Engineer: The target is a carbohydrate-binding module family 52 protein from Pleosporales, possibly one domain of it: MKLLAILSALPFLAAAEDLVWCGNARYYPSKYTCFDGFLCPKTNGEVYLKCGTACYSTRTYYCDSNQQLQIYKPGPEPILYCGGQPYYPSKYACYDTNFLCPILNGSPTLRCDKACYNPNEYSCVNGKLSKPT

The starting minibinder is: MLTLKEKLKKLEKLEKEKVDYSSPEFNLEMAEKYEEKLEKRIIELMKLIGAAHDEGDEELTEKLIELQQKFMKKHLEVDFAMYKLLEEEEKKQ

The predicted pose of the binder on its target:
């Protein structure tokens, strides 16, 4: 039954996304981002970042140098440091204590090895860019 | 229809662009326009890095990543310049 074999192969090729390890859990890279064993969701096109033990939206909060969530106060925003590089938390997020990626139009870009990438276009799996969907 | 290598050369040429932040003619409007241009170039480089990676061209990928970092450094610099100019405008109020 050659026709049945062809039809069976097409749905599996279109639907397959592999689970990836994040610490002791597995996840779909299209649904979550892994931060050193900690998972934060991707929900309705919004990518949440890790701050301490919480996931947060960069549209509302920033994460300070002590891993504490902060709300922007009236007046000038603070200057934070990422591996000695000063930055404004409204413009950049710091990953791994020493790697900056820009926040663009309120949406964070993420680190993959040495690059910043758009998490709505790629995922990062084992330090390699991976094209979901 | 530019190739990835042609797009790299265009962006390398733009990276040589210099802005004199100490010039008395440099103002907030110029800073904002330059900041917007840098953001667009960083966004384009994210797409080019992905495309070069998908083609398996490791040398091109590394050149594009290095260039993205150079534009991010410029972008950080203009962000601080814009903040200083905004403080100066508020003092005139």
């Amino acid at each position: 039954m050659k026709l049945l074999a062809i039809l069976s192969a097409l749905p599996f090729l279109a639907a397959a996304e592999d689970l990836v390890w994040c610490g002791n859990a597995r996840y779909y890279p299209s649904k979550y981002t892994c931060f050193d064993g900690f998972l934060c969701p991707k929900t309705n096109g919004e990518v949440y970042l890790k701050c301490g033990t919480a996931c947060y939206s960069t549209r509302t909060y920033y994460c300070d140098s002590n891993q504490q969530l902060q709300i922007y106060k009236p007046g000038p925003e603070p200057i934070l440091y990422c591996g000695g590089q000063p930055y404004y938390p409204s413009k950049y997020a710091c990953y791994d204590t020493n790697f900056l990626c820009p926040i663009l139009n309120g949406s964070p870009t993420l680190r993959c090895d040495k690059a910043c990438y758009n998490p709505n276009e790629y995922s990062c799996v084992n330090g390699k860019l991976s094209k979901p969907t | 229809m530019l190739t990835l290598k042609e797009k790299l050369k265009k962006l390398e040429k733009l990276e040589k662009e210099k802005v004199d932040y100490s010039s008395p003619e440099f103002n907030l409007e110029m800073a904002e326009k330059y900041e917007e241009k840098l953001e667009k170039r960083i966004i384009e480089l994210m797409k080019l890095i992905g495309a070069a990676h998908d083609e398996g061209d490791e040398e091109l990928t590394e050149k594009l990543i290095e260039l993205q970092q150079k534009f991010m450094k410029k972008h950080l610099e203009v962000d601080f310049a814009m903040y200083k100019l905004l403080e100066e405008e508020e003092k005139k109020q």

Analyst: Every structure and binding change here is a computational prediction, not an observation.

Engineer: Would A51->L + M72->V help or hurt the interaction? Binder A51, in helix 2, grazes target Y122. M72, in helix 3, packs against target P102 and C116, and its backbone hydrogen-bonds to Y92.

Analyst: Hurt, severely, in the prediction. No reliable complex emerges, so the start remains the working design. Short, branched valine may lack methionine's reach, though leucine could also be responsible.

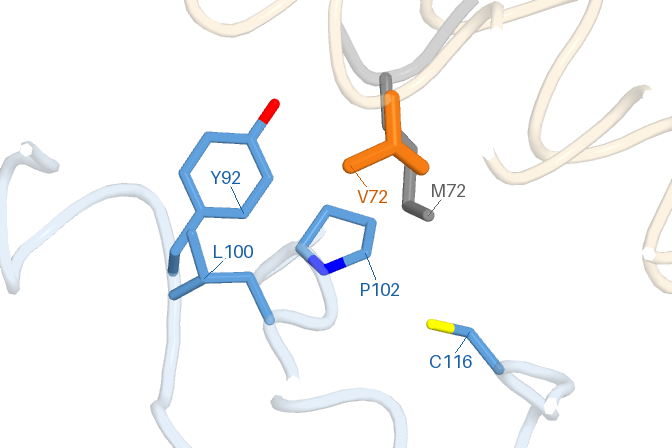
Binder edit M72->V near target Y92, L100, P102 and C116, with the old side chain gray, the new one orange and target residues blue. Dashes in these pictures mark polar contacts in a single prediction; some don't hold up in repeat predictions, and the text doesn't count them.

Engineer: How would you describe the impact of I42->F + I65->V + F80->E? I42 brushes target Y92 and P102, I65 rests on K114 and A115, and F80 covers the target's I79, P86, Y87 and Y88.

Analyst: Negative, the model says. F42 reaches target P102 and C116 while binder M46 loses P102 and M72 loses C116, suggesting crowding. V65 keeps its partners, but E80 finds no stable contact, probably because a charge suits that nonpolar patch poorly.

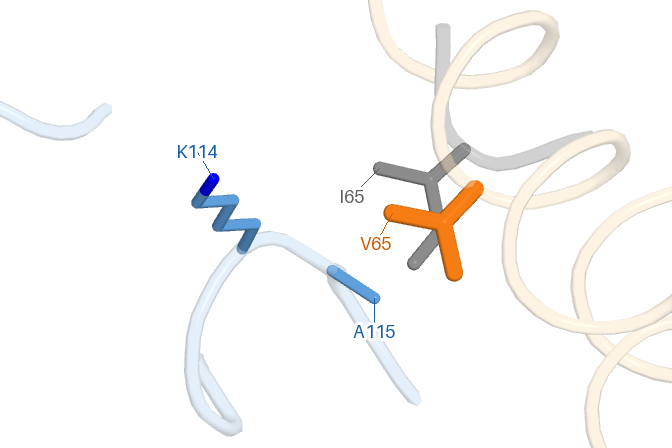
Binder edit I65->V with target K114 and A115.

Engineer: Does H53->F + Q68->M + H75->D + L76->H compromise recognition? H53 lies against target K128 and L129, hydrogen-bonding to the L129 backbone, while Q68 bonds to the C116 backbone. H75 stacks against and bonds to target Y92, and L76 nestles among Q85, Y87, Y92 and L100.

Analyst: Yes, predicted recognition collapses, with no trustworthy docking. Removing hydrogen-bonding groups and making the tucked-in leucine polar could both contribute.

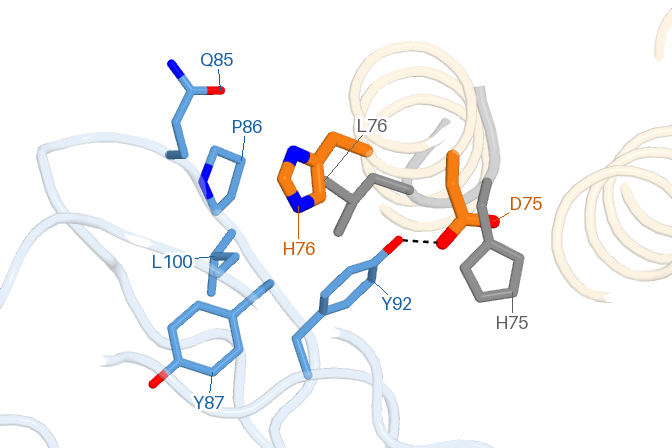
Binder edits L76->H and H75->D with target Q85, P86, Y87, Y92 and L100.

Engineer: Can I order Q68->E + Y83->K without worrying about losing binding? Q68 has that backbone bond to target C116, and Y83, farther along helix 3, leans on target Y88.

Analyst: Yes, binding is predicted to improve, and this becomes the working design. E68 keeps the bond and also packs against C116. K83 still lies along Y88 while forming a salt bridge with target E77. Lysine's greasy stem and charged tip seem well matched there, though either edit may supply the gain.

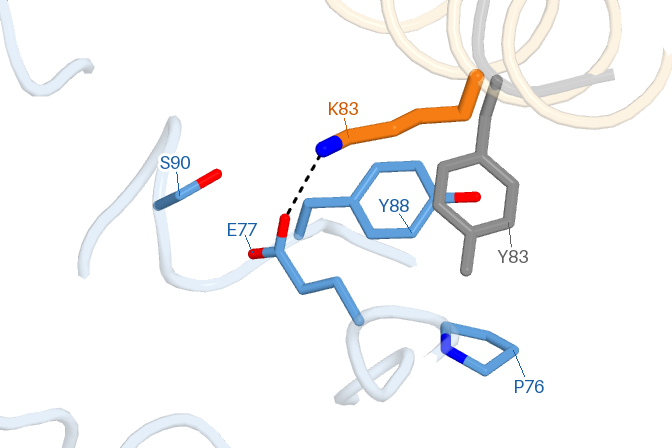
Binder edit Y83->K with target P76, E77, Y88 and S90.

Engineer: Would K47->R + K83->L help or hurt? K47 only skims target E121, and K83 contacts E77 and Y88.

Analyst: Hurt, by the prediction. R47 gains a salt bridge to target E121, but L83 keeps only Y88, and binder L76 slips off target L100. Losing the charge pair with E77 plausibly outweighs the new one.

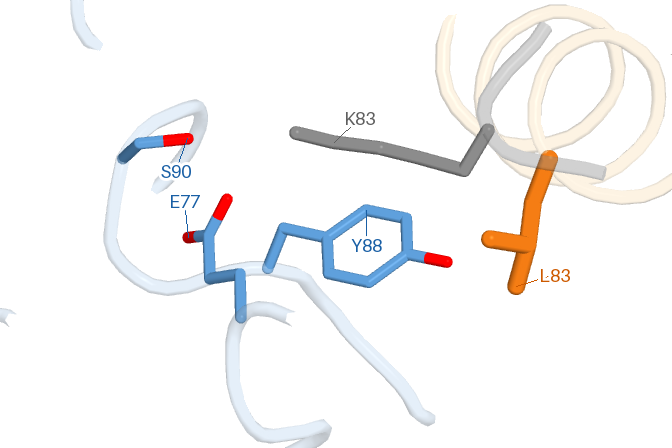
Binder edit K83->L with target E77, Y88 and S90.

Engineer: What is the impact of H53->Y + E58->D + D79->N? H53 touches target L129 and bonds to its backbone, E58 has no lasting partner, and D79 sits against target K91.

Analyst: Positive, most likely, and all three enter the working design. Y53 packs against L129 without the hydrogen bond, D58 stays clear of the target, and N79 still meets K91. These contacts don't explain the predicted gain.

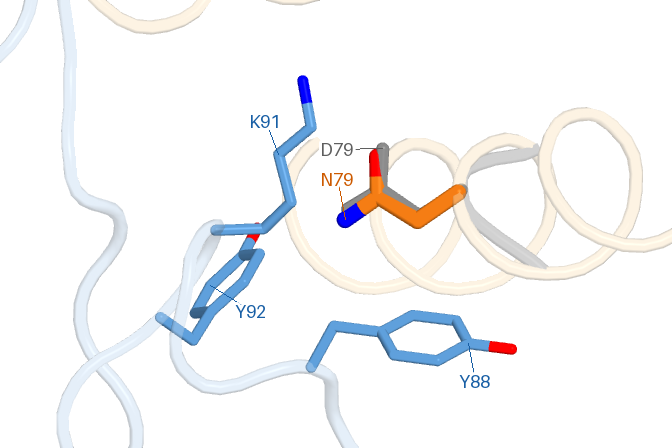
Binder edit D79->N with target Y88, K91 and Y92.

Engineer: Does D54->E + K83->L compromise recognition? D54 hydrogen-bonds to target Y122 and pairs with K131, while K83 bridges to target E77 and lies along Y88.

Analyst: Yes, modelled recognition suffers. E54 keeps both interactions and adds packing against Y122. L83 again gives up E77, and binder N79 loses target K91. Leucine at 83 is common to this setback and an earlier one, making it the likelier cause.

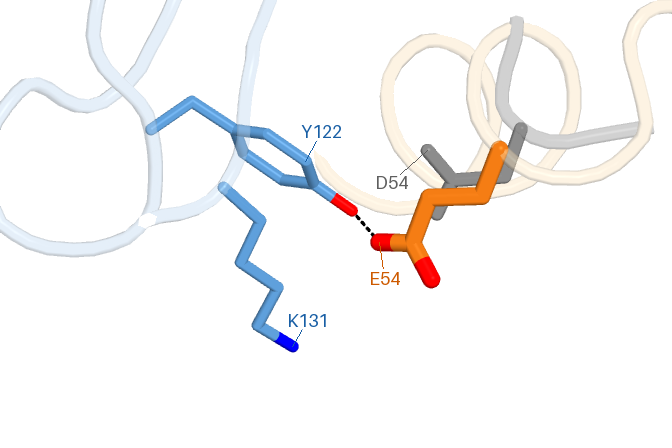
Binder edit D54->E with target Y122 and K131.

Engineer: Can I safely order I42->D + E68->L? I42 lightly touches target P102 and L104, and E68 packs against C116 and bonds to its backbone.

Analyst: No, predicted binding drops drastically, leaving no credible complex. Aspartate puts a charge beside nonpolar residues, and leucine's side chain cannot hydrogen-bond. Either might be enough.

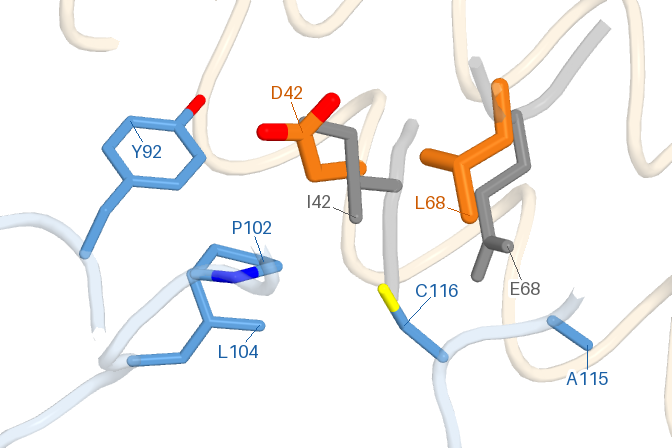
Binder edits I42->D and E68->L with target Y92, P102, L104, A115 and C116.

Engineer: Would M1->G + I42->L + V78->A + E87->A help or hurt? M1 and V78 make no persistent target contact, I42 grazes target P102 and L104, and E87 grazes target P76.

Analyst: Help, according to the model, so the working design takes all four. G1, A78 and A87 stay off the target, and L42 lightly meets its Y92, P102 and L104. Salt bridges appear from binder E39 to target K91 and from binder K47 to target E121. Helix 2 may settle more favorably, but no single edit can be credited.

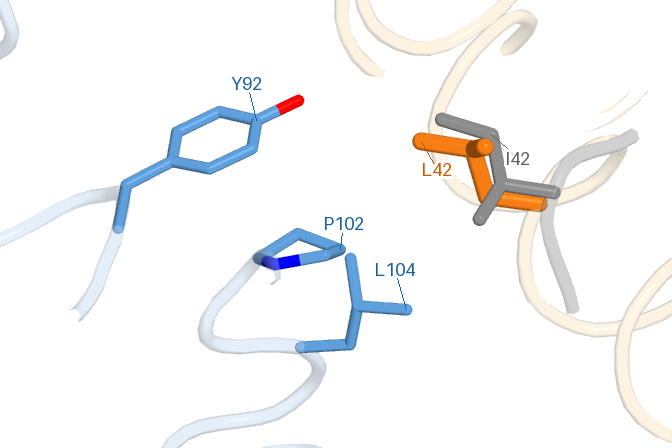
Binder edit I42->L with target Y92, P102 and L104.

Engineer: How would you describe E39->L + L76->V + F80->M? E39 pairs with target K91 and rests on L104. L76 sits among target Q85, Y87, Y92 and L100, and F80 spans I79, P86, Y87 and Y88.

Analyst: Strongly negative in the prediction. L39 loses the salt bridge and scarcely reaches L104, V76 loses Y87, and M80 keeps its partners. Binder E35 also lets go of target K91, and M46 of P102 and L104. Lost charge pairing and a shorter side chain at 76 probably loosen the fit.

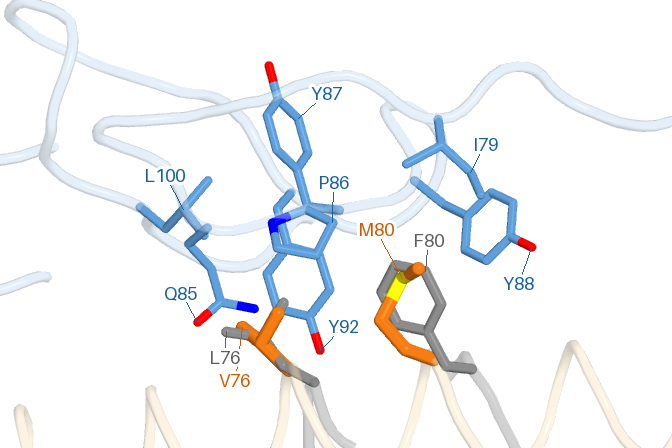
Binder edits L76->V and F80->M with target I79, Q85, P86, Y87, Y88, Y92 and L100.

Engineer: Does L42->I + A51->E + N79->L compromise recognition? L42 brushes target Y92, P102 and L104, A51 brushes Y122, and N79 contacts K91.

Analyst: Yes, it is predicted to weaken. I42 no longer reaches L104, E51 still just grazes Y122, and L79 adds packing against Y92. Binder K47 loses its bridge to target E121, and M72 its backbone bond to Y92. The extra nonpolar contact apparently fails to compensate.

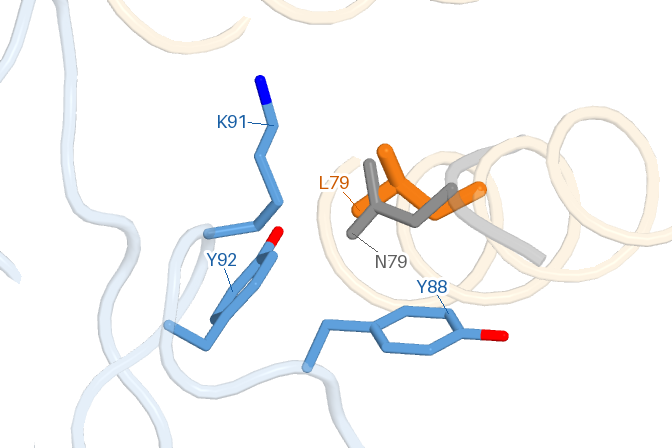
Binder edit N79->L with target Y88, K91 and Y92.

Engineer: Can I order G50->D + I65->L + M72->Q without losing binding? G50's backbone bonds to target Y122, and I65 rests on K114 and A115. M72 contacts target Y92, P102 and C116.

Analyst: No, modelled binding drops. D50 trades the backbone bond for packing, and binder D54 loses its own bond to Y122. L65 keeps its partners. Q72 stays against Y92 and bonds to the target's L100 backbone but leaves P102 and C116. Glycine may permit a close approach, and glutamine may be too polar for methionine's spot.

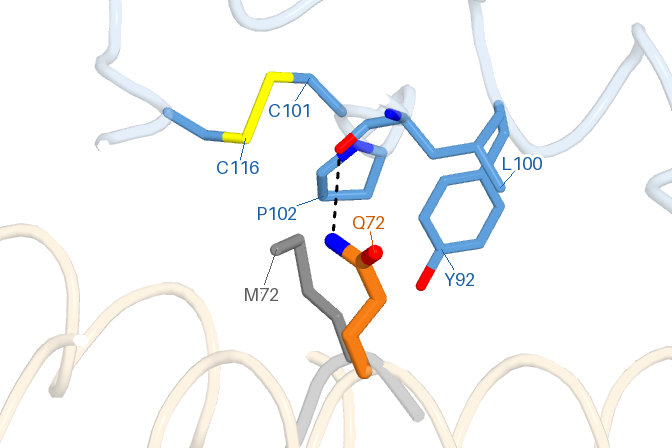
Binder edit M72->Q with target Y92, L100, C101, P102 and C116.

Engineer: Would E35->D + M82->L help or hurt? E35 forms a salt bridge with target K91, which M82 only skims.

Analyst: Neither, really, in the prediction, so the working design stands. D35 keeps the bridge and L82 has no stable contact. A flexible lysine can presumably meet an acid of either length.

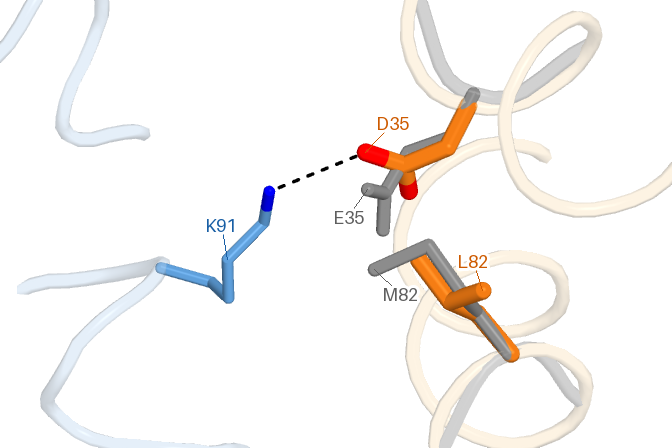
Binder edits E35->D and M82->L with target K91.

Engineer: What is the impact of V19->I + K47->R + D54->E? V19 is in a loop with no regular target contact, K47 pairs with target E121, and D54 bonds to and packs against Y122.

Analyst: Negligible, the model suggests, and none is kept. I19 stays free, R47 keeps the bridge with added packing, and E54 holds Y122 while pairing with target K131. Binder G50 loses its bond to Y122. That R47 and E54 are tolerated here further implicates K83->L in their earlier variants.

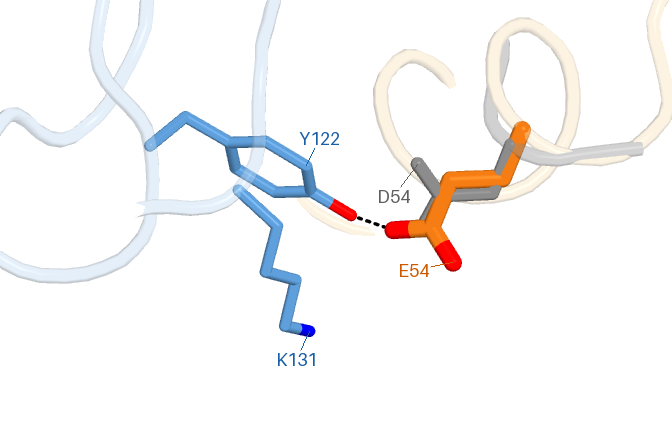
Binder edit D54->E with target Y122 and K131.

Engineer: Does E68->D + M72->G + L76->F compromise recognition? E68 holds target C116, M72 lies against Y92, P102 and C116, and L76 occupies the Q85, Y87, Y92 and L100 pocket.

Analyst: Yes, heavily, as computed. D68 barely reaches C116 and G72 merely grazes Y92. F76 gains target P86 and a backbone bond to Y92 but loses L100. Shortening two central side chains probably hollows out the interface.

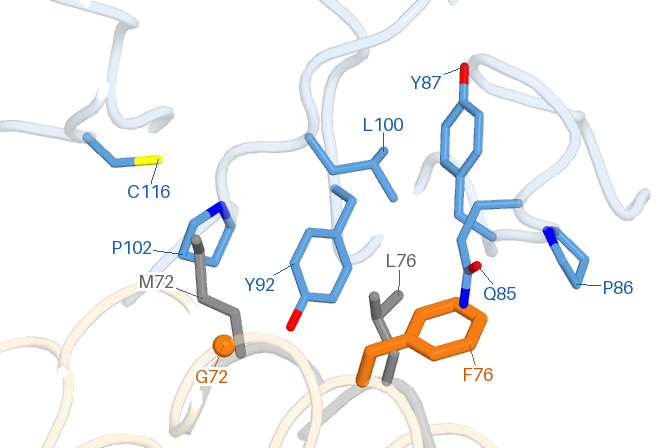
Binder edits L76->F and M72->G with target Q85, P86, Y87, Y92, L100, P102 and C116.

Engineer: Can I order E39->D + L42->Q + F80->W without worry? E39 contacts target K91 and L104, L42 skims Y92, P102 and L104, and F80 covers I79, P86, Y87 and Y88.

Analyst: No, expect a large drop. D39 keeps its contacts and Q42 packs against L104, but W80 loses both tyrosines. Binder E68 and Q69 also lose their bonds to the backbones of target C116 and K114. The bulkier ring may displace helix 3, though polar Q42 could contribute.

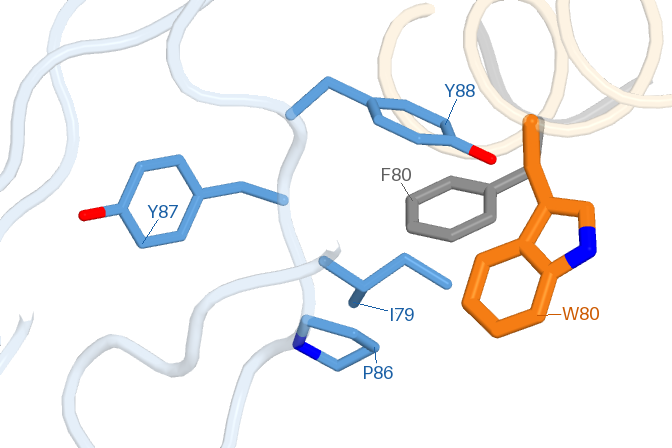
Binder edit F80->W with target I79, P86, Y87 and Y88.

Engineer: Would E39->F + D54->S + M72->F help or hurt? E39 bridges to target K91, D54 bonds to Y122, and M72 fits against Y92, P102 and C116.

Analyst: Hurt, badly, in the model, which finds no dependable arrangement. Two acids are gone, and a rigid ring may not fit where methionine bends. Their effects can't be separated.

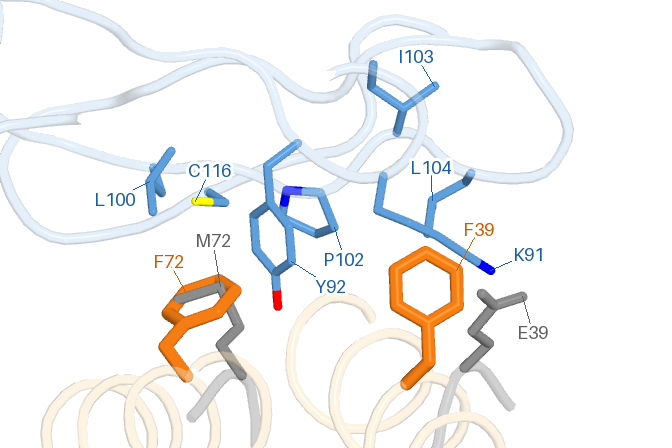
Binder edits M72->F and E39->F with target K91, Y92, L100, P102, I103, L104 and C116.

Engineer: How would you describe M46->A + K83->Y? M46 spreads across target P102, L104, T109, C116 and Y117, and K83 contacts E77 and Y88.

Analyst: Negative, most likely. A46 only brushes C116, although binder L42 closes in on target P102 and L104. Y83 hydrogen-bonds to target E77 and S90 and packs against Y88 and K91, but makes no salt bridge. Lost methionine packing and lost charge could both explain the predicted decline.

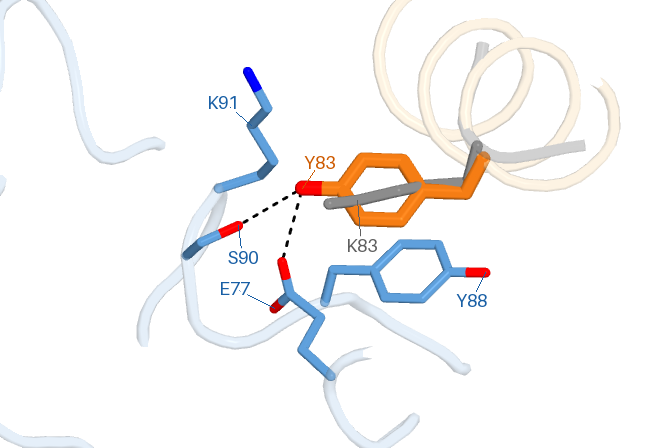
Binder edit K83->Y with target E77, Y88, S90 and K91.

Engineer: Which design comes out best?

Analyst: The working design carrying M1->G + I42->L + H53->Y + E58->D + Q68->E + V78->A + D79->N + Y83->K + E87->A. It is predicted to bind far better than the start, with a confidently modelled interface.

Its sequence is: GLTLKEKLKKLEKLEKEKVDYSSPEFNLEMAEKYEEKLEKRLIELMKLIGAAYDEGDDELTEKLIELEQKFMKKHLEANFAMKKLLAEEEKKQ

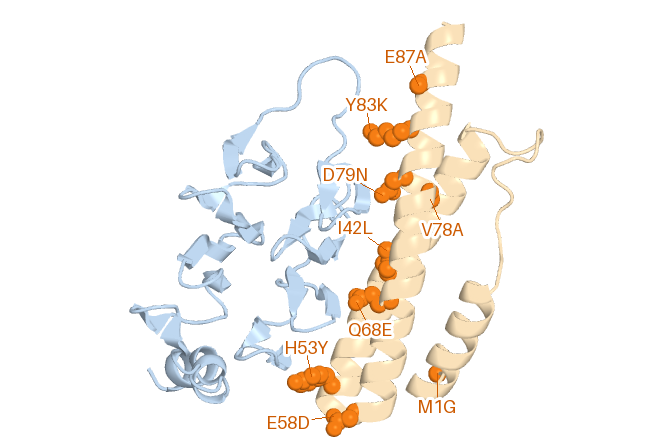
The whole final complex, with the target pale blue, the binder pale orange and side chains that differ from the start as orange spheres.

Engineer: What does this target want from a binder?

Analyst: The predictions favor a nonpolar center on helices 2 and 3: flexible methionines at 46 and 72 over target P102 and C116, leucine at 76 by Y92 and L100, phenylalanine at 80 over Y87 and Y88, and a modest aliphatic residue at 42.

Around it, they favor hydrogen bonds from binder E68 and Q69 to the target backbone, from H75 to target Y92, and from D54 and the G50 backbone to target Y122, with binder Y53 against target L129. At the rim, they favor acids at 35 and 39 facing target K91, lysine or arginine at 47 facing E121, and lysine at 83 facing E77.

They disfavor shrinking, enlarging or adding polarity to the central side chains, and trading rim salt bridges for nonpolar contact. Since edits always come in groups, each preference for a single position remains an inference.